Redesigning an antibody against a DUF600 family protein

The target is a DUF600 family protein from Gammaproteobacteria, and the sequence used here may be just one domain of it. The binder is an antibody Fv, the paired variable domains of a heavy and a light chain.

Target sequence: MSFDEIYLSIAGNMLENIQSKDWITSHIDVEYYGEDALEMGGGFTTKDNLFTSFKFRKFDRRIINDFHRLHQMTIENNFSKWNRAKFTLEPTGKFNMEFEWDQALFDEVERLNNE

Starting antibody: VH: EVQLVQSGAEVKKPGASVKVSCKASGYIPRMAFIYWVRQAPGQGLEWIGEIVIKDGDTNFNEKFKSRATLTVDTSTSTAYLELSSLRSEDTAVYYCARQNRRTYWGQGTLVTVSS VL: DIQMTQSPSSLSASVGDRVTITCKASQNIGDDLAWFQQKPGKAPKGLIRSATTLDSGVPSRFSGSGSGTDFTLTISSLQPEDFATYYCQQEYSDPLTFGQGTKVEIK

Predicted complex (target, then binder):
């Protein structure tokens, strides 16, 4: 599976879960805690600047595995390490994926795993 | 390390209800499925349903949909399965499981339905 | 519902043998397939996720392969502690379904 295939799978899942024709942007935020744990949040914003959170139960359950696979693929392709991602999608089909390393998140996860 | 500790064995009469608890310890992401599986004596595994911790939404195997209720108390990190209108064929070990990518299992709760 | 069919239902093998268990899905599930080990009187334990990825702490003699509809769990050199029943589970769509199980008996 390529990066493009993963991104298209994520975008398709998001599009199925936006019920407004007036939306202007959408995103999914991911916190990666390790090989068996990630957190997700996100939603979409409409032209009136109201934000609606996604109901992730309505997503195809592959959405969790899409981000786990993405994380593995970034390691395999020697990307800089990350534990936060933001996938942004616009109605035109334009999308962006941003990765970030949050040291405070890493330290907290390490603390929890060692206690 | 994730651990799931379930409530103790139950003996019920036909027509009663049972409520099984599943308390999680260790790190549990809110984007995890807590699902329930049962195993009748000498039989395989049968999926009952699931709840997403983040938003509390549920989905069920149609076989159980009219009799099963799933809830989560996030303040205590405890999930519950309630199964009503019990019959003798509901005699089984009931397991909870937590799935984000990797699946962790509780120790099981024997529910015996006999007159 | 997606039916998962395992083969064989049971097998006997000697320590050191290579053991192969197959799992067939009634429709394409991509790689959304997990393998579990269950010992008598115990809860299932995860072995493989996403068809091929070994869970942390699982011995390297376990491996998974396949995608789409046909999947295989392999134990390259059977050990006495591998006496158990093995289940596949599809994680593609609700309701999640399990194979009927494969009992591995060590002789």
């Amino acid at each position: 599976m390529s990066f493009d295939e993963i991104y298209l799978s994520i975008a398709g899942n998001m599009l199925e879960n936006i019920q407004s024709k007036d939306w202007i942007t959408s995103h999914i935020d991911v916190e990666y805690y390790g090989e068996d744990a990630l957190e997700m949040g996100g939603g979409f914003t409409t032209k009136d600047n109201l934000f609606t959170s996604f109901k992730f139960r309505k997503f195809d359950r592959r959405i969790i595995n899409d981000f786990h696979r993405l994380h593995q693929m970034t390691i395999e392709n020697n990307f800089s390490k990350w534990n936060r991602a933001k996938f942004t999608l616009e109605p035109t089909g334009k999308f962006n994926m941003e990765f970030e390393w949050d040291q405070a998140l890493f330290d907290e996860v390490e603390r929890l795993n060692n206690e | 390390e994730v651990q799931l500790v379930q409530s103790g064995a139950e003996v019920k009469k036909p027509g009663a209800s049972v409520k099984v608890s599943c308390k999680a310890s260790g790190y549990i992401p809110r984007m995890a499925f807590i699902y329930w599986v049962r195993q009748a004596p000498g039989q395989g595994l049968e999926w009952i349903g699931e709840i997403v911790i983040k938003d509390g939404d549920t989905n069920f195997n149609e076989k159980f949909k009219s009799r099963a209720t799933l809830t989560v108390d996030t303040s205590t990190s405890t999930a519950y399965l309630e199964l009503s209108s019990l019959r003798s064929e509901d005699t089984a070990v009931y397991y909870c499981a937590r799935q984000n990518r990797r699946t962790y299992w509780g120790q099981g709760t024997l529910v015996t339905v006999s007159s | 519902d997606i039916q998962m069919t395992q083969s064989p239902s049971s097998l006997s093998a000697s320590v050191g043998d290579r053991v192969t268990i197959t799992c067939k899905a009634s429709q394409n599930i991509g790689d959304d397939l997990a393998w579990f080990q269950q010992k008598p009187g115990k809860a299932p334990k995860g072995l493989i996720r996403s068809a091929t990825t070994l869970d942390s702490g699982v011995p390297s003699r376990f491996s998974g392969s396949g995608s789409g509809t046909d999947f295989t769990l392999t134990i390259s050199s059977l050990q006495p502690e591998d006496f158990a029943t093995y289940y596949c589970q599809q994680e593609y769509s609700d309701p999640l379904t399990f194979g009927q199980g494969t009992k591995v008996e060590i002789k």

The site on the target has two neighboring parts. A strand and loop from Tyr33 to Met40 mix acidic and hydrophobic side chains, while a largely helical stretch from Lys55 to Arg69 is rich in arginine. Numbering runs sequentially along each chain and follows no antibody scheme.

Structures and outcomes alike are computed rather than measured, reflecting how a prediction model rates each variant's interface. Each mutant is built on the best design so far, called the reference, and compared with it.

The first mutant changes heavy-chain methionine 31 to tyrosine, and it ranks worse. Met31 lies in CDR-H1 against target Glu39, Met40, Phe56 and Ile64, with its backbone hydrogen-bonded to Glu39. A rigid ring may not fit where flexible methionine does, though the mutant's pose is too uncertain to tell.

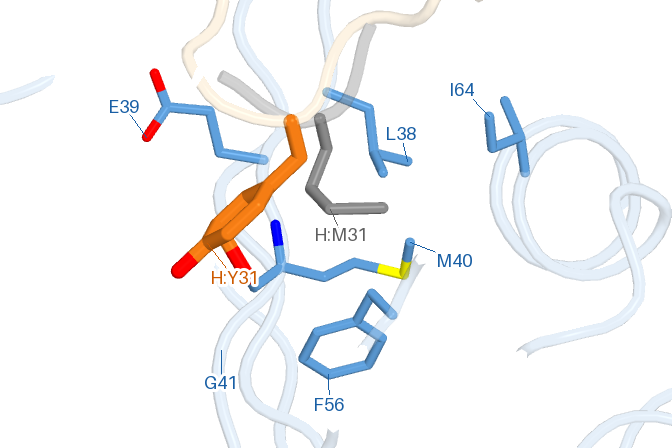
Heavy-chain methionine 31 to tyrosine near target Glu39, Met40, Phe56 and Ile64, with the old side chain gray, the new one orange and target residues blue. The close-ups each come from a single predicted structure, whose polar contacts are dashed; only those that persist from model to model count as bonds in the text.

Replacing heavy-chain aspartate 55 with tyrosine underperforms in silico. This CDR-H2 aspartate hydrogen-bonds to the backbone of target Phe56 and Arg57, a job that suits a short carboxylate. Tyrosine probably cannot copy that geometry, but no reliable pose is available to check.

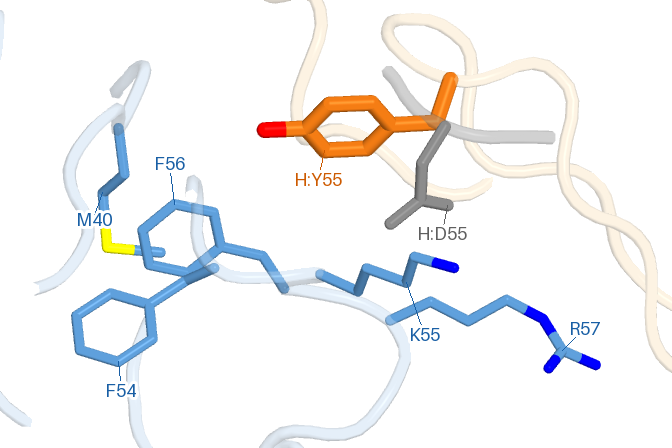
Heavy-chain aspartate 55 to tyrosine near target Lys55, Phe56 and Arg57.

The next mutant combines heavy-chain methionine 31 to asparagine, heavy-chain phenylalanine 33 to tyrosine and light-chain glutamate 91 to aspartate. It is predicted to bind more weakly. Met31 and Phe33 both rest on target Ile64, and Phe33 on Arg61 too, while Glu91 only grazes Arg61 and Asn65. Added polarity around Ile64 could be the cost, but the pose is unresolved and the replacements cannot be separated.

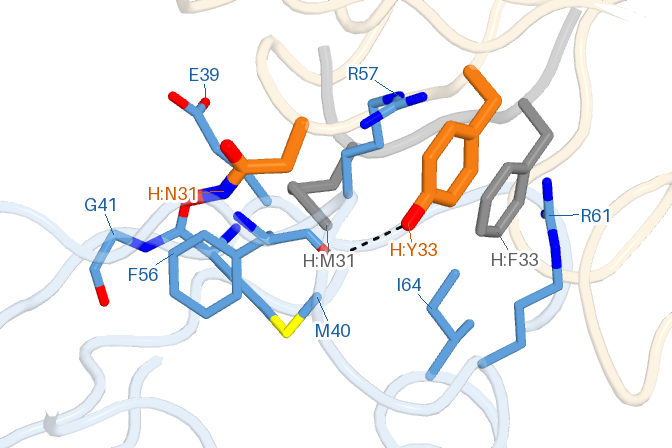
Heavy-chain methionine 31 to asparagine and phenylalanine 33 to tyrosine near target Phe56, Arg61 and Ile64.

Heavy-chain asparagine 100 to tyrosine, with light-chain serine 50 to threonine and serine 93 to glycine, ranks worse. Asn100 in CDR-H3 sits against target Asp36 and Ala37 and hydrogen-bonds to His68 and the Leu38 backbone, whereas the serines merely brush Arg69 and Arg61. Losing the well-connected amide is the likeliest cause, although the model cannot place this mutant with confidence.

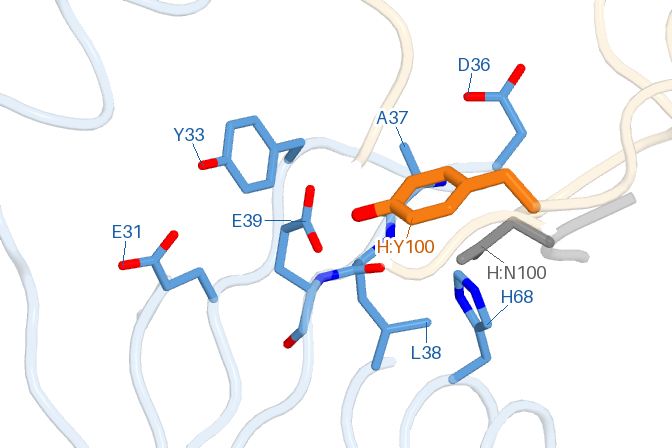
Heavy-chain asparagine 100 to tyrosine near target Asp36, Leu38 and His68, with the mutant laid onto the reference pose.

A mutant with heavy-chain proline 29 to arginine and arginine 101 to leucine outperforms the starting design in silico and becomes the reference. Pro29 rested on target Ala37, and Arg29 only skims Glu39. Arg101 contacted just His68, including a backbone hydrogen bond, while Leu101 nestles among target Tyr32, Glu35 through Leu38, Ile64 and His68. Neighboring Asn100 loses its bond to His68. The broader packing may explain the gain, as may removing a positive charge near the basic helix, but neither replacement is tested alone.

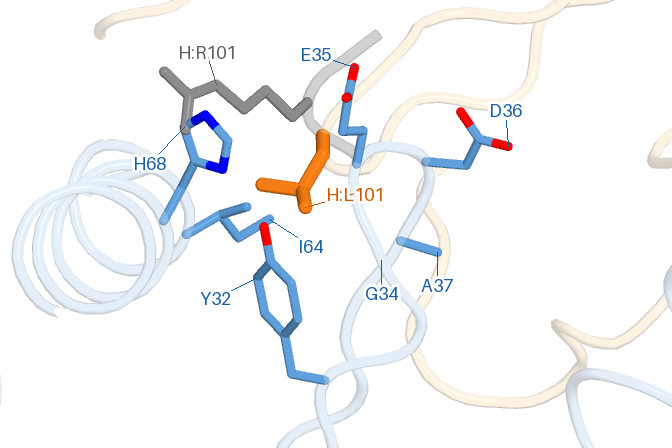
Heavy-chain arginine 101 to leucine among target Tyr32, Glu35, Ala37, Ile64 and His68.

Heavy-chain valine 52 to phenylalanine plus light-chain glycine 30 to arginine is predicted to bind more tightly, and both are carried forward. Phe52 lies against target Arg57 as valine did, now offering a flat aromatic face. Gly30 in CDR-L1 made no lasting contact, but arginine reaches target Asp60 to form a salt bridge, at the price of approaching the like-charged Arg62. Either replacement could contribute.

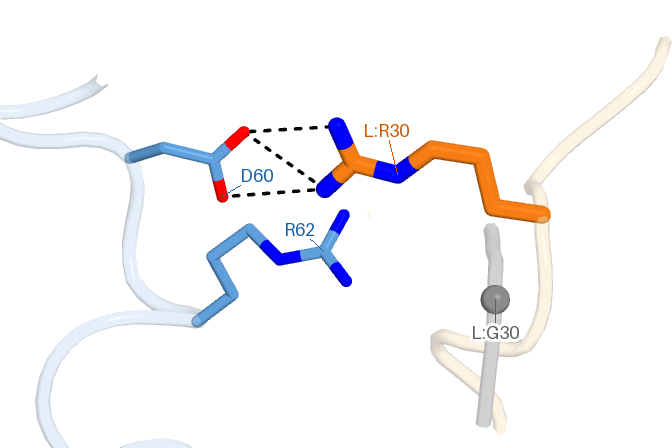
Light-chain glycine 30 to arginine beside target Asp60 and Arg62.

With heavy-chain arginine 29 to aspartate and methionine 31 to glutamate, the design ranks far worse. Arg29, by now resting on target Tyr33 and Ala37, gives way to a carboxylate that hydrogen-bonds to the Leu38 backbone but sits close to acidic Glu39. Glu31 still touches Glu39 and Met40 but lets go of Phe56 and Ile64, and the backbone bonds from heavy-chain positions 30 and 31 to Glu39 disappear. Charge repulsion and lost hydrophobic packing are both plausible causes.

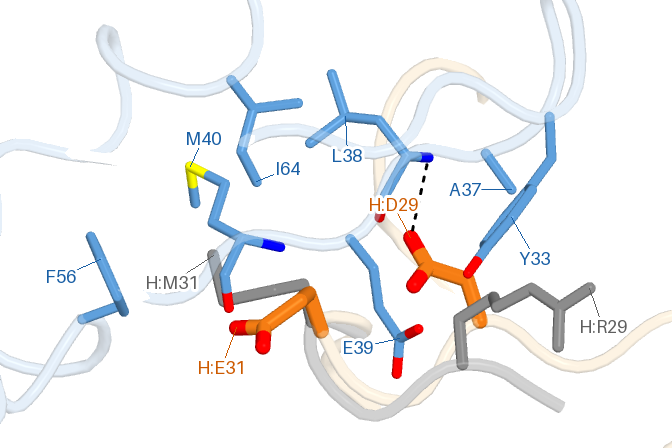
Heavy-chain arginine 29 to aspartate and methionine 31 to glutamate around target Ala37, Glu39 and Met40.

Heavy-chain arginine 98 to tyrosine, paired with light-chain arginine 30 to glutamine, underperforms in silico. Arg98 hydrogen-bonds to the backbone of target Asp36, and tyrosine finds no stable contact. Gln30 hydrogen-bonds to target Arg62 but gives up the Asp60 salt bridge. The new bond apparently does not make up for what the arginines provide.

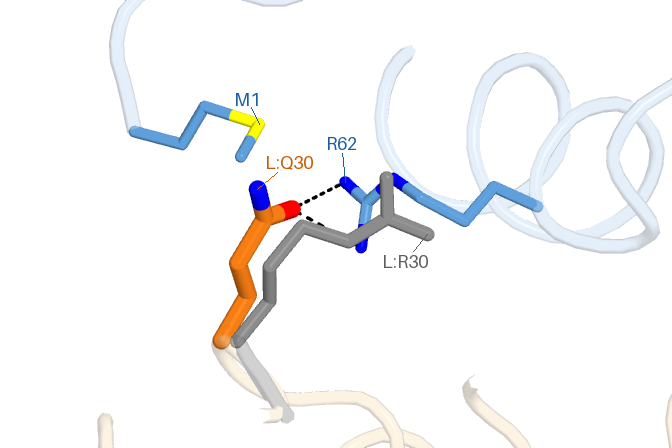
Light-chain arginine 30 to glutamine near target Met1 and Arg62, with the reference laid onto the mutant's pose.

Changing light-chain aspartate 94 to alanine and leucine 96 to tryptophan leaves the ranking about level, so the reference stays. Alanine drops a salt bridge to target Arg57, while tryptophan lies against Arg61, which leucine hardly reaches in this reference. Target Arg57 also swaps heavy-chain Glu50 for heavy-chain Asp57 as a partner. These gains and losses in and around CDR-L3 may simply cancel.

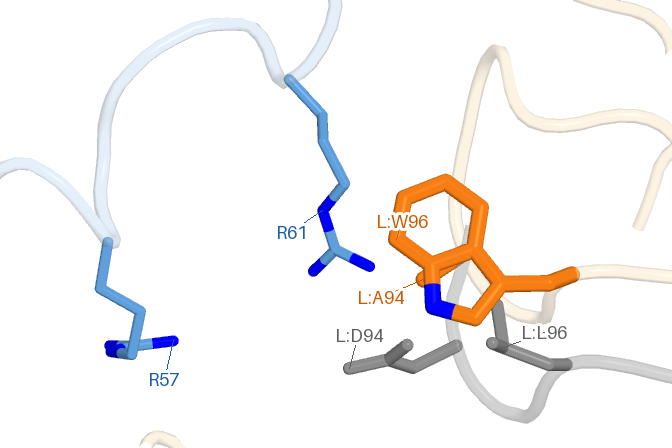
Light-chain aspartate 94 to alanine and leucine 96 to tryptophan beside target Arg57 and Arg61.

Heavy-chain arginine 30 to lysine, on its own, makes essentially no difference in silico and is not kept. Both residues hydrogen-bond to target Glu39 through their backbone, which likely explains why one basic side chain serves as well as the other.

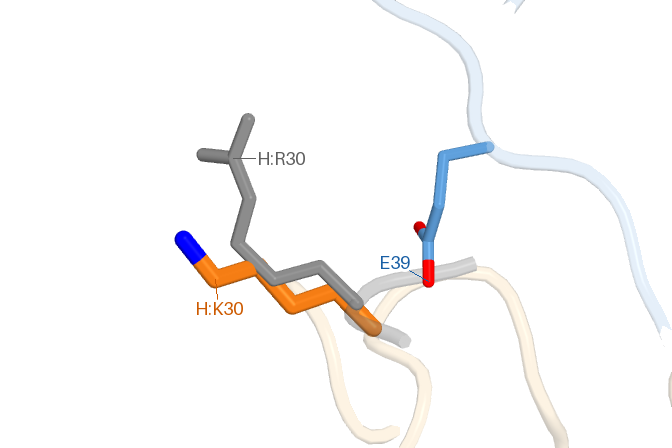
Heavy-chain arginine 30 to lysine next to target Glu39.

When heavy-chain arginine 30 to lysine comes with methionine 31 to asparagine, the mutant is predicted to bind more weakly. Since lysine alone is neutral, this points to position 31. Asparagine keeps the backbone bond to target Glu39 and adds a hydrogen bond to the Met40 backbone, yet no longer reaches Phe56 or Ile64. That hydrophobic contact seems to be worth more than the extra bond.

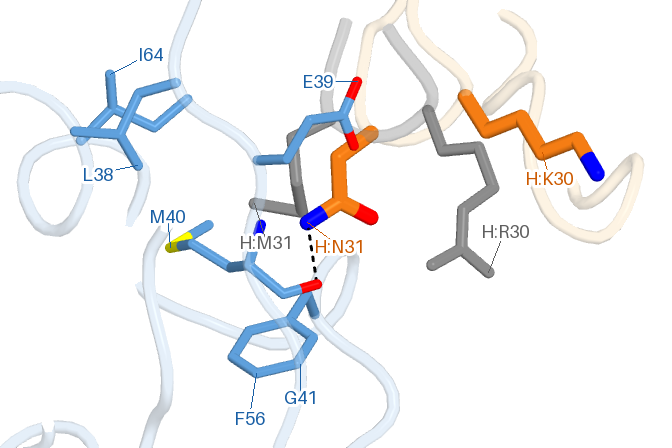
Heavy-chain arginine 30 to lysine and methionine 31 to asparagine near target Glu39, Met40, Phe56 and Ile64.

Heavy-chain leucine 101 to asparagine ranks better and becomes the new reference. Leucine's broad packing shrinks to a contact with target His68, but the amide hydrogen-bonds to the Glu35 backbone. Next door, heavy-chain Asn100 regains its contact with Asp36 and its bond to His68, though light-chain Arg49 loses a bond to that histidine. Well-placed hydrogen bonds appear to count for more than hydrophobic bulk here, which also casts doubt on packing as the reason for the earlier gain with leucine.

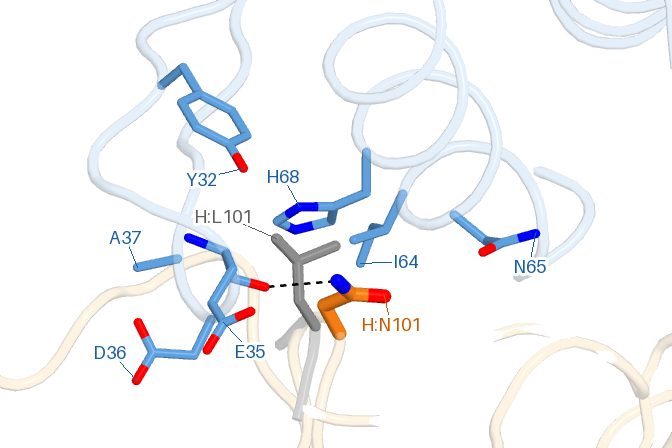
Heavy-chain leucine 101 to asparagine near target Glu35, Asp36 and His68.

Three heavy-chain replacements follow, tyrosine 35 to histidine, aspartate 55 to asparagine and asparagine 59 to tyrosine, and together they underperform in silico. Positions 35 and 59 have at most glancing contact before or after. Asp55, however, forms a salt bridge with target Lys55 in this reference, and neutral asparagine only brushes Arg57. Light-chain salt bridges to target Asp60 and Arg62 also vanish, so lost charge pairing is a reasonable explanation, though no one replacement can be blamed.

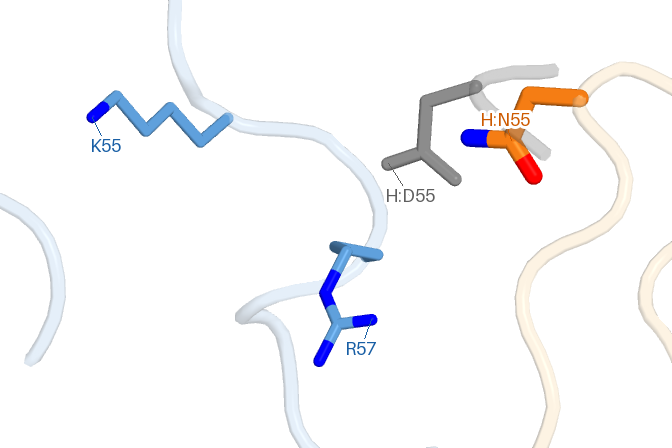
Heavy-chain aspartate 55 to asparagine beside target Lys55 and Arg57.

The single replacement of light-chain arginine 30 with aspartate is predicted to bind far more weakly. Aspartate turns the like-charge encounter with target Arg62 into a salt bridge, which looks attractive on paper, but it forfeits the bridge to Asp60 and the packing against Arg62. As with glutamine, the result suggests that Asp60 is the more valuable partner.

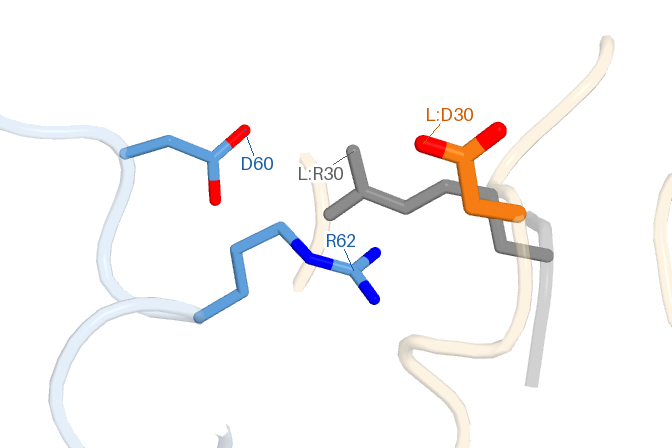
Light-chain arginine 30 to aspartate near target Asp60 and Arg62.

A mutant carrying heavy-chain arginine 29 to alanine, heavy-chain arginine 30 to lysine and light-chain aspartate 55 to asparagine outperforms the reference in silico, and all three are kept. Ala29 retains the contact with target Ala37 but leaves Tyr33, Lys30 preserves the backbone bond to Glu39, and light-chain position 55 has no persistent contact either way. Heavy-chain Tyr27 now reaches target Ala37, Asn100 rests on Leu38, and the Arg102 backbone bonds to Asp36. A small residue at 29 may let the loops settle closer, but the contacts do not single out a cause.

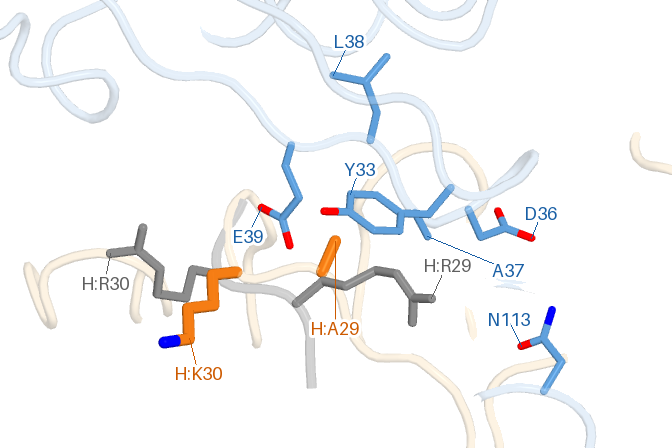
Heavy-chain arginine 29 to alanine and arginine 30 to lysine near target Tyr33, Ala37 and Glu39.

That mutant is the best design overall, ranking far better than the start with a confidently predicted interface. It differs by heavy-chain Ala29, Lys30, Phe52 and Asn101, and light-chain Arg30 and Asn55.

Final antibody: VH: EVQLVQSGAEVKKPGASVKVSCKASGYIAKMAFIYWVRQAPGQGLEWIGEIFIKDGDTNFNEKFKSRATLTVDTSTSTAYLELSSLRSEDTAVYYCARQNNRTYWGQGTLVTVSS VL: DIQMTQSPSSLSASVGDRVTITCKASQNIRDDLAWFQQKPGKAPKGLIRSATTLNSGVPSRFSGSGSGTDFTLTISSLQPEDFATYYCQQEYSDPLTFGQGTKVEIK

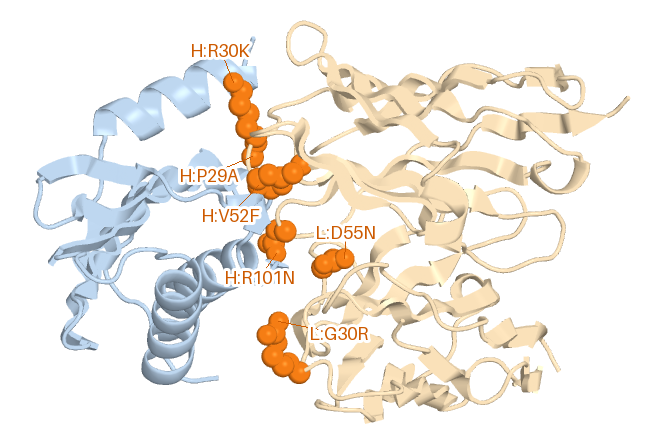
The whole final complex, with the target pale blue, the binder pale orange and side chains that differ from the start as orange spheres.

Along the target's acidic loop and strand, the predictions favor hydrogen bonding from the heavy chain: asparagines at 100 and 101 toward His68 and the backbone from Glu35 to Leu38, Arg98 and Tyr104 toward Asp36, and the backbone of positions 30 and 31 toward Glu39. Heavy-chain position 31 does best with flexible, hydrophobic methionine reaching target Phe56 and Ile64, while alanine suffices at 29 and either arginine or lysine at 30.

On the basic side, the favored design lays heavy-chain Phe33 and Phe52 against the target's arginines and answers their charge with heavy-chain Glu50 and light-chain Asp31 and Asp94, though the last can be traded away alongside a tryptophan at 96. It also keeps aspartate at heavy-chain 55, and arginine at light-chain 30 for target Asp60. The predictions argue against an acid at light-chain 30, polar residues at heavy-chain 31 and tyrosine at heavy-chain 31 or 55. On the weaker evidence of combined replacements, they also disfavor an acid at heavy-chain 29, near target Glu39, and tyrosine at heavy-chain 98 or 100.